The starting design is a nanobody set against a mostly helical face of a DUF302 domain-containing protein from Rhodobacterales. All structures and binding effects described here are inferred by computation, not observed in experiments.

Target sequence: MIRTLATIGAFALSGVAAQAQDAATVPFDGDVEDAAFAVETAIVNQGLVIDFVSHVGEMLTRTGADLGLGPSPVGEGAQIFVFCSAAVSREVMEANPMNVAHCPYGIFVAQIDGETLVGRRVYDDASMAPVNALLEGIIAEATE

Starting nanobody: EVQLVESGGGLVQAGGSLRLSCVASGIALSRYGMAWYRQPPGNERDWVATIGAYEIYYADSVKGRFTVSRDNAKNTLYLQMNSLEPEDTATYYCWDIFLDIWGQGTLVTVSS

Folding the sequences together gives this model.
Amino acid sequence: MIRTLATIGAFALSGVAAQAQDAATVPFDGDVEDAAFAVETAIVNQGLVIDFVSHVGEMLTRTGADLGLGPSPVGEGAQIFVFCSAAVSREVMEANPMNVAHCPYGIFVAQIDGETLVGRRVYDDASMAPVNALLEGIIAEATE
Amino acid sequence: EVQLVESGGGLVQAGGSLRLSCVASGIALSRYGMAWYRQPPGNERDWVATIGAYEIYYADSVKGRFTVSRDNAKNTLYLQMNSLEPEDTATYYCWDIFLDIWGQGTLVTVSS
């Protein structure tokens, strides 16, 4: 079982201090469609361009039905908003050109275990710290 | 006019402390995405620290010695530098990640 925890804001945080090693999430007060709208709005308000939206929930729902599988484990409304930041991408690739492997960036919305979540990848490489901060700031704006 | 201005640099003995300030004028600092970088003499710019919405990230070389903070009322980002070493000698820059605005830098010289 992957246990996703808020990394620092865990006051009397319940559960085991295990995290999804590559992901961090924030709960959203609303349904997944509201979360998707909030994330899209936060990205656009930062002057960023959404390159595409992956409708992963619809894909898993459709292919699950075709294969006789259960419902989408991330909800049928799950989406991933894919975008870049020219300034941030330039800075992190100047620090380490192999960071091209981490572009473009994504923020997802999903319903997992009955909870609507807004999430992103966590990059452990120090040279990716500005990308971590970019994604955190968009999520914070979307979920406030 | 929109700009970031660093201050607080100077000459300090090894083991000493300095606090750098990065003041924004003409605009509010971005709420969640600010960073400190440094450029040692004759070398490339190095990442020092980043303050995000939920996490604060530090380069291994400064972890435990440097602390980033901000004062929104003063529109200011801070870098508290303790236990300074000669290797910390550099021009320090602040960066507003979302606005893509850099300051002009403040020189820190740490003597042995």

Residues are numbered sequentially along each chain, not by an antibody scheme. In the binder's CDR2, A53, Y54 and E55 make backbone hydrogen bonds to target E136. In CDR3, W95 lies against target A87, V88, E91 and P130, with F98 nearby at target Q46. Framework R45 forms a salt bridge with target E91, and R31 of CDR1 forms another with target E144.

## Trial 1: F98N

F98N is expected to help. The phenylalanine rests on target Q46, L134, G137 and I138. Asparagine gives up the last two contacts but adds hydrogen bonds to target Q46 and the backbone of target L134, which suggests that polar pairing is worth more here than broad nonpolar cover. This variant becomes the current lead.

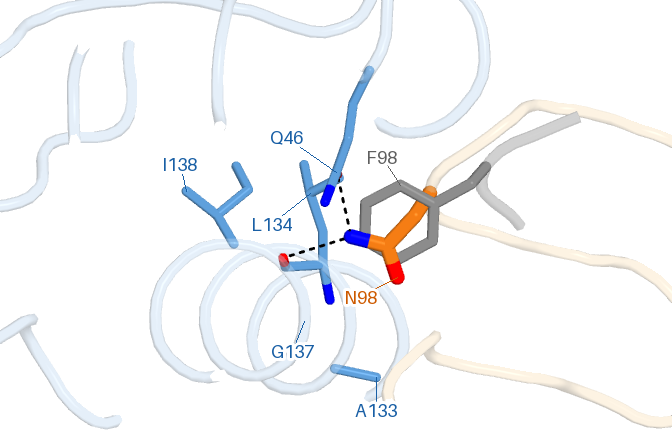
F98N beside target Q46, L134, G137 and I138, with the old side chain gray, the new one orange and target residues blue. These views use one predicted model apiece and draw its polar contacts as dashes; only those that persist from model to model count as bonds in the text.

## Trial 2: E55F+Y57I+N98D+L99Y

E55F+Y57I+N98D+L99Y is predicted to be very harmful. The nanobody adopts a different pose: its residues 55 and 57 leave target E136 for a nonpolar patch around target L134, while CDR3 residues 98 and 99 lose their hold on target Q46. The new hydrophobic contacts apparently do not replace the lost hydrogen bonds.

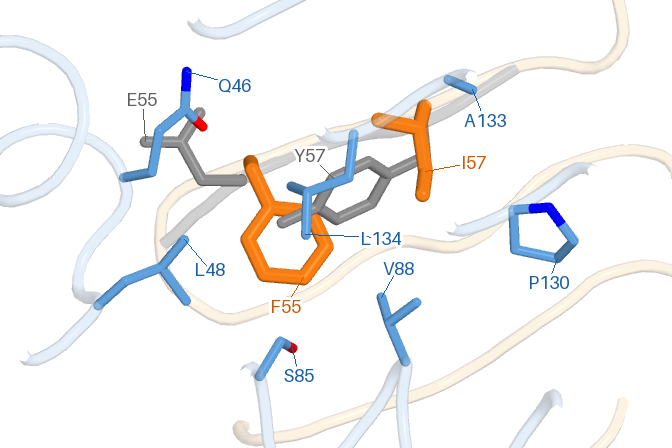
Y57I and E55F near target V88, P130, A133 and L134, with the old binder laid onto the new pose.

## Trial 3: R31N+G33I+W95N

R31N+G33I+W95N is expected to hurt badly, and no reliable pose emerges. In the current lead, R31 pairs with target E144, G33 grazes target A133, and W95 covers a broad patch. Lost charge, crowding and lost aromatic surface are all possible causes.

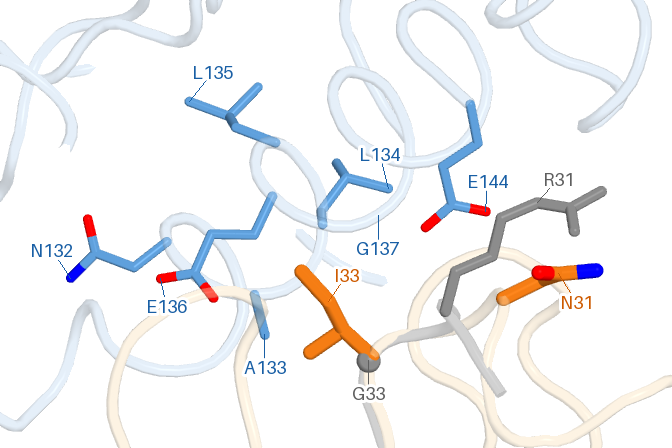
R31N and G33I laid onto the earlier pose, near target A133 and E144.

## Trial 4: Y54F+N98F+L99K

The combination Y54F+N98F+L99K is predicted to be harmful. F54 keeps the tyrosine's contacts and adds target I139. In CDR3, however, F98 cannot make the asparagine's hydrogen bonds, and K99 loses the leucine's contact with target Q46, so the cost may lie in that loop.

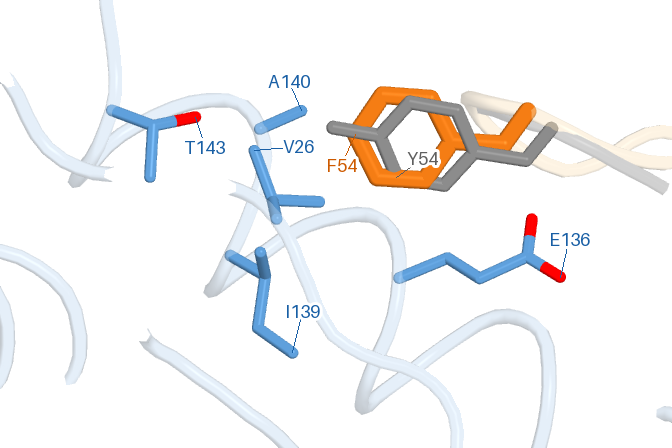
Y54F among target V26, E136, I139 and A140.

## Trial 5: I56K+N98F+L99R+D100N

I56K+N98F+L99R+D100N is expected to hurt. Binder residue 56 has no steady contact in either form, and residue 100 stays against target A87. Again the hydrogen bonds of N98 disappear, along with the contact between L99 and target Q46, a plausible source of the decline.

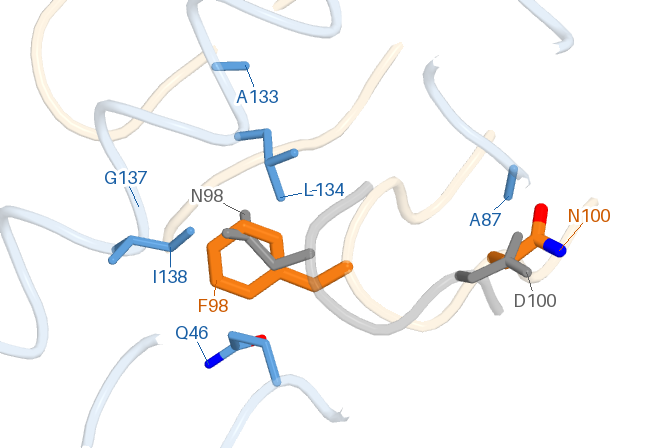
N98F and D100N with target Q46, A87 and L134.

## Trial 6: A28T+Y54F+N98F

Together, A28T+Y54F+N98F are predicted to be harmful. CDR1 residue 28 stays out of the interface, F54 adds target I139, and Y32 shifts from target Q46 to target G137, A140 and E144. L99 is unchanged this time, so suspicion falls on N98F, the substitution shared with the previous two trials.

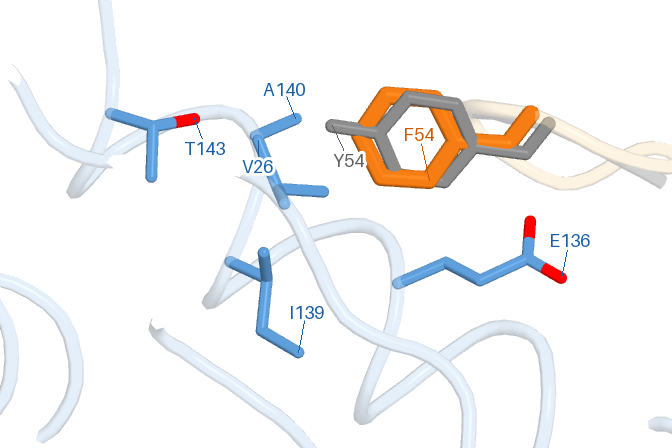
Y54F beside target V26, I139 and A140.

## Trial 7: A53T+W95Y+D100F

A53T+W95Y+D100F is expected to hurt severely. All three sites touch the target in the current lead: A53 at target E136, and W95 and D100 around target A87. The variant cannot be placed with confidence, so its contacts offer no explanation.

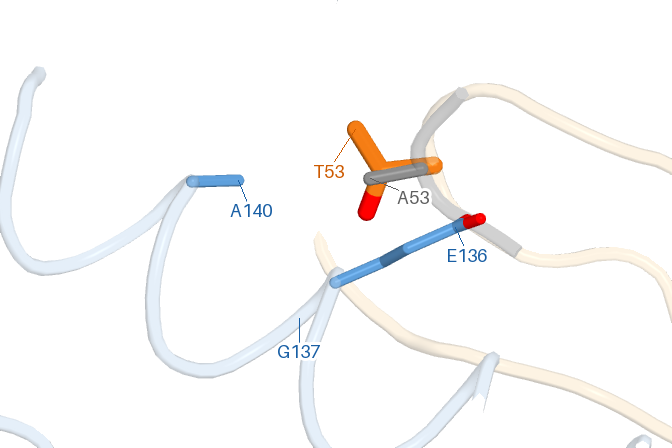
A53T with target E136, G137 and A140.

## Trial 8: G33N+Y54W+E55I

G33N+Y54W+E55I is predicted to be very harmful, and its pose is uncertain. It adds a side chain next to target A133 and alters two CDR2 residues that hold target E136. Their separate effects cannot be told apart.

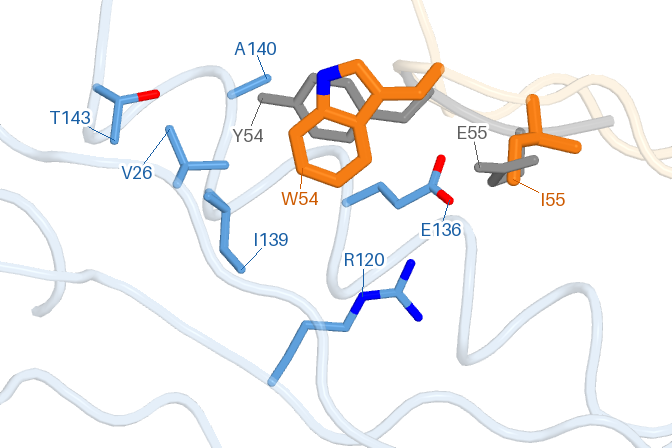
Y54W and E55I near target V26, R120 and E136.

## Trial 9: G33A

Even alone, G33A is expected to hurt greatly. Glycine only brushes target A133, whereas alanine presses against it, and binder T50, W95 and N98 lose contact with target A129, P130 and L134, respectively. The added methyl probably acts as a wedge between closely fitted surfaces. That reading also fits the larger residues placed here in trials 3 and 8.

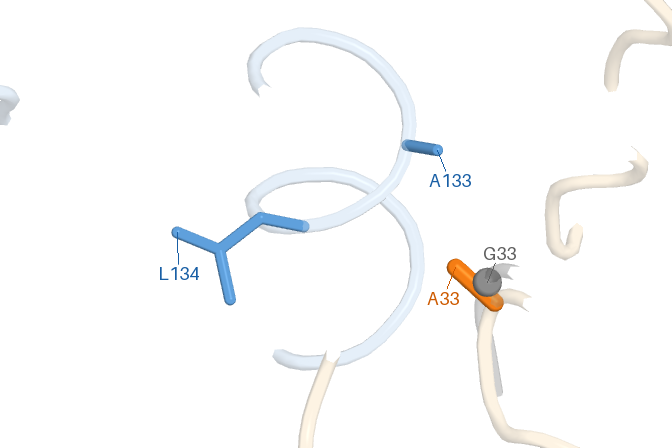
G33A facing target A133 and L134.

## Trial 10: S30K+R31K+Y32H

In CDR1, S30K+R31K+Y32H is predicted to be helpful. Residue 30 makes no steady contact before or after. K31 keeps target A140 but loses target E141 and the salt bridge to target E144, while H32 lets go of target Q46.

These contacts do not explain the gain, although extra positive charge near an acidic stretch of the target might contribute. All three substitutions join F98N in the current lead.

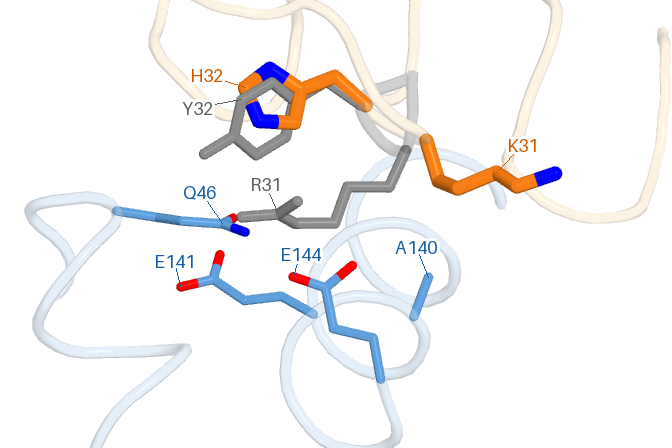
R31K and Y32H with target Q46, A140, E141 and E144.

## Trial 11: A53G

A53G is expected to hurt. The backbone hydrogen bond to target E136 survives, but the alanine's packing against that residue is lost. Glycine may also loosen a loop whose backbone has to be well aligned.

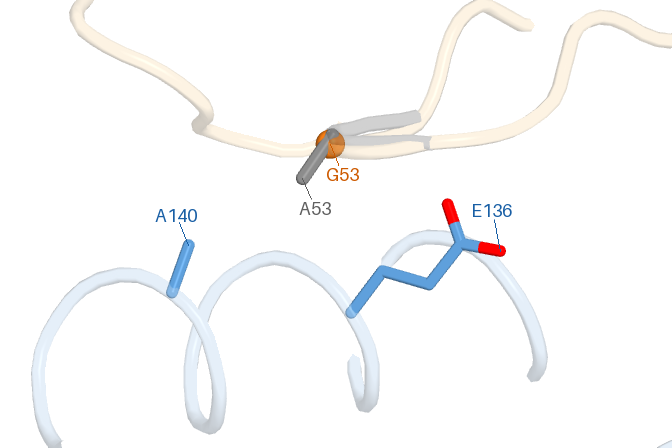
A53G next to target E136 and A140.

## Trial 12: K31R

The reversion K31R is predicted to be harmless, with no clear benefit. Arginine keeps the contact with target A140 and restores the salt bridge to target E144. An exposed ion pair often gains little over hydration of its separate charges, which may be the case here. The current lead keeps K31.

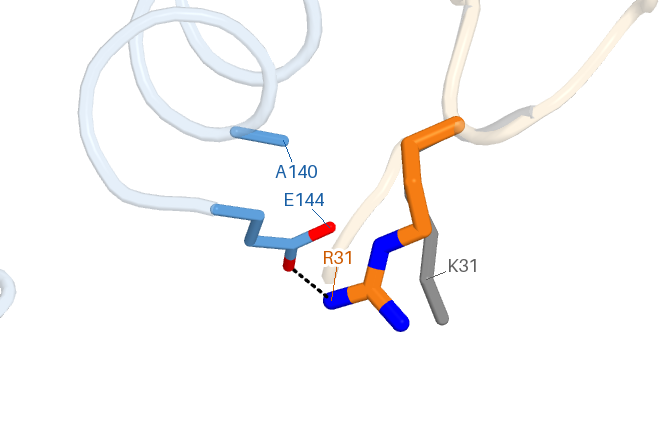
K31R beside target A140 and E144.

## Trial 13: L29G+Y54K+N98F+D100N

L29G+Y54K+N98F+D100N is expected to hurt badly, and it yields no dependable pose. It removes both the ring that lies on target V26 and the amide that bonds to target Q46. Binder L29 has no steady target contact, but its loss could unsettle CDR1. No single cause can be assigned.

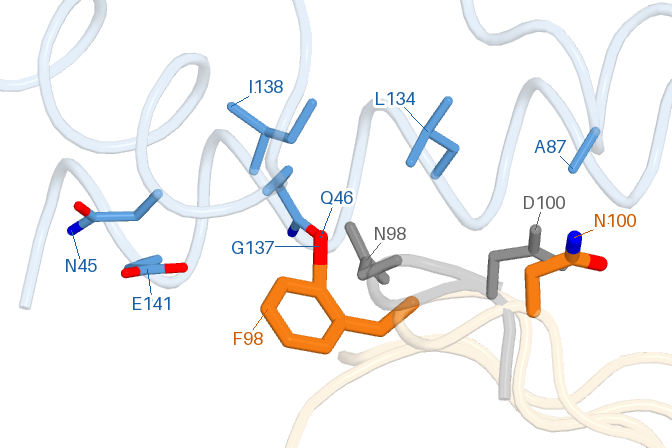
N98F and D100N near target Q46, A87, L134 and I138.

## Trial 14: M34L+T50I+A53R+Y54W

M34L+T50I+A53R+Y54W is expected to help. I50 extends the threonine's contact with target A129 to target P130. R53 retains its hold on target E136, reaches target A140 and forms a salt bridge with target E144. W54 adds target I139 and A140 to the tyrosine's contacts, while residue 34 stays out of the interface.

There are apparent costs: Y57 loses its hydrogen bond to target E136, the acidic E55 comes close to that same carboxylate, and W95 leaves target P130. Wider nonpolar contact and the new ion pair plausibly outweigh these, though no substitution can be credited alone. All four enter the current lead.

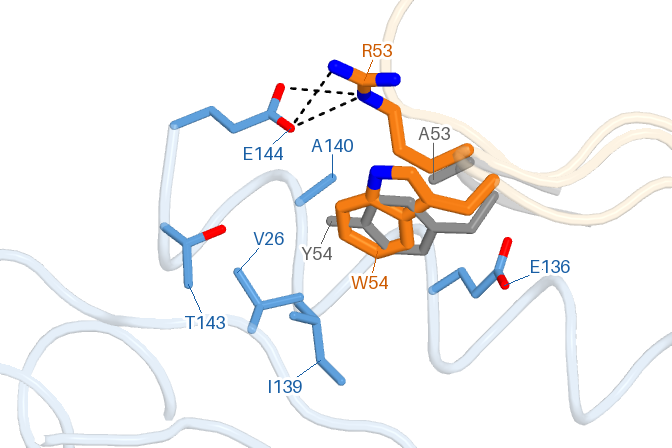
Y54W and A53R with target V26, E136, I139, A140 and E144.

## Trial 15: N98D

N98D is predicted to be highly harmful. Aspartate still bonds to target Q46, but it loses the hydrogen bond to the backbone of target L134 and the packing against target L134 and G137. Although similar in shape to asparagine, it cannot donate a side-chain hydrogen bond to a backbone carbonyl, and its charge is costly to shield from water. The site seems to prefer a neutral donor, which phenylalanine also lacks.

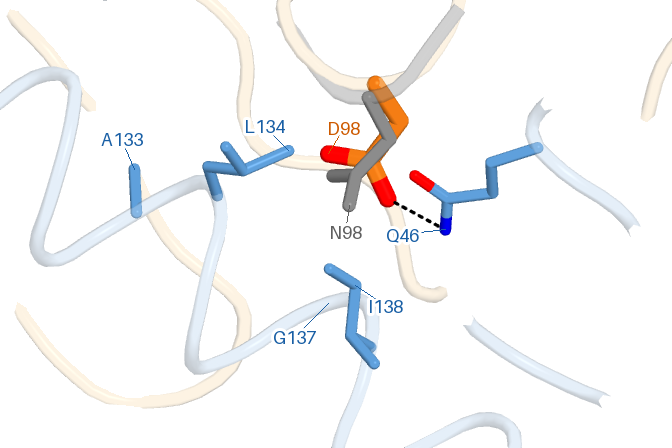
N98D among target Q46, L134 and G137.

## Trial 16: K31R+W54F+N98F

K31R+W54F+N98F is expected to hurt greatly, leaving the pose unresolved. K31R made little difference on an earlier lead. The likelier causes are therefore the smaller ring beside target V26 and I139, the loss of N98's hydrogen bonds, or both.

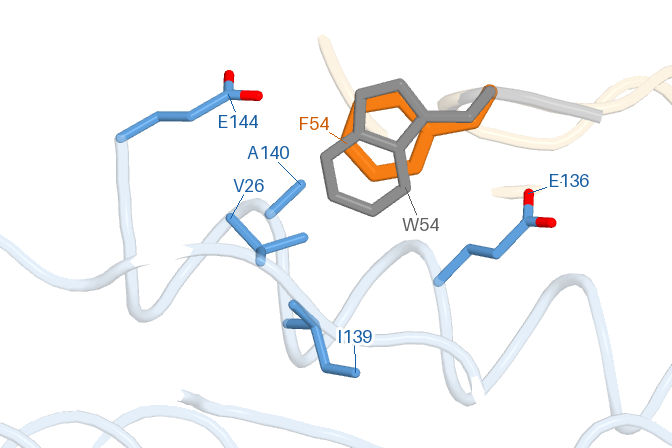
W54F beside target V26, E136, I139 and A140.

## The resulting design

The best design is that of trial 14, which carries S30K+R31K+Y32H+M34L+T50I+A53R+Y54W+F98N. Its interface is modelled with confidence, and it is predicted to be far better than the start.

Final nanobody: EVQLVESGGGLVQAGGSLRLSCVASGIALKKHGLAWYRQPPGNERDWVAIIGRWEIYYADSVKGRFTVSRDNAKNTLYLQMNSLEPEDTATYYCWDINLDIWGQGTLVTVSS

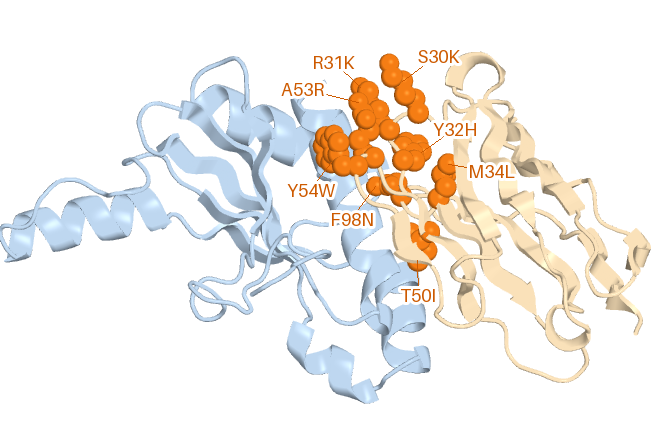
The whole final complex, with the target pale blue, the binder pale orange and side chains that differ from the start as orange spheres.

## What this target wants

The clearest preferences come from single substitutions. The predictions favor asparagine at binder position 98, bonding to target Q46 and the backbone of target L134, and glycine at position 33, leaving room for target A133. Position 31 accepts either lysine or arginine.

In CDR2, they favor a backbone at positions 53 to 55 that holds target E136. Isoleucine at 50, arginine at 53 and tryptophan at 54 do well around it, though the evidence is for the group, together with L34. Binder Y37, R45 and W95 meet target E91 in both the starting and final designs, as W47 and Y57 meet target A129, but none was tested alone.

The predictions argue against adding a side chain at binder position 33, removing the one at 53, or placing aspartate or phenylalanine at 98. Replacing W95 or E55 also calls for caution, since every combination that did so fared much worse.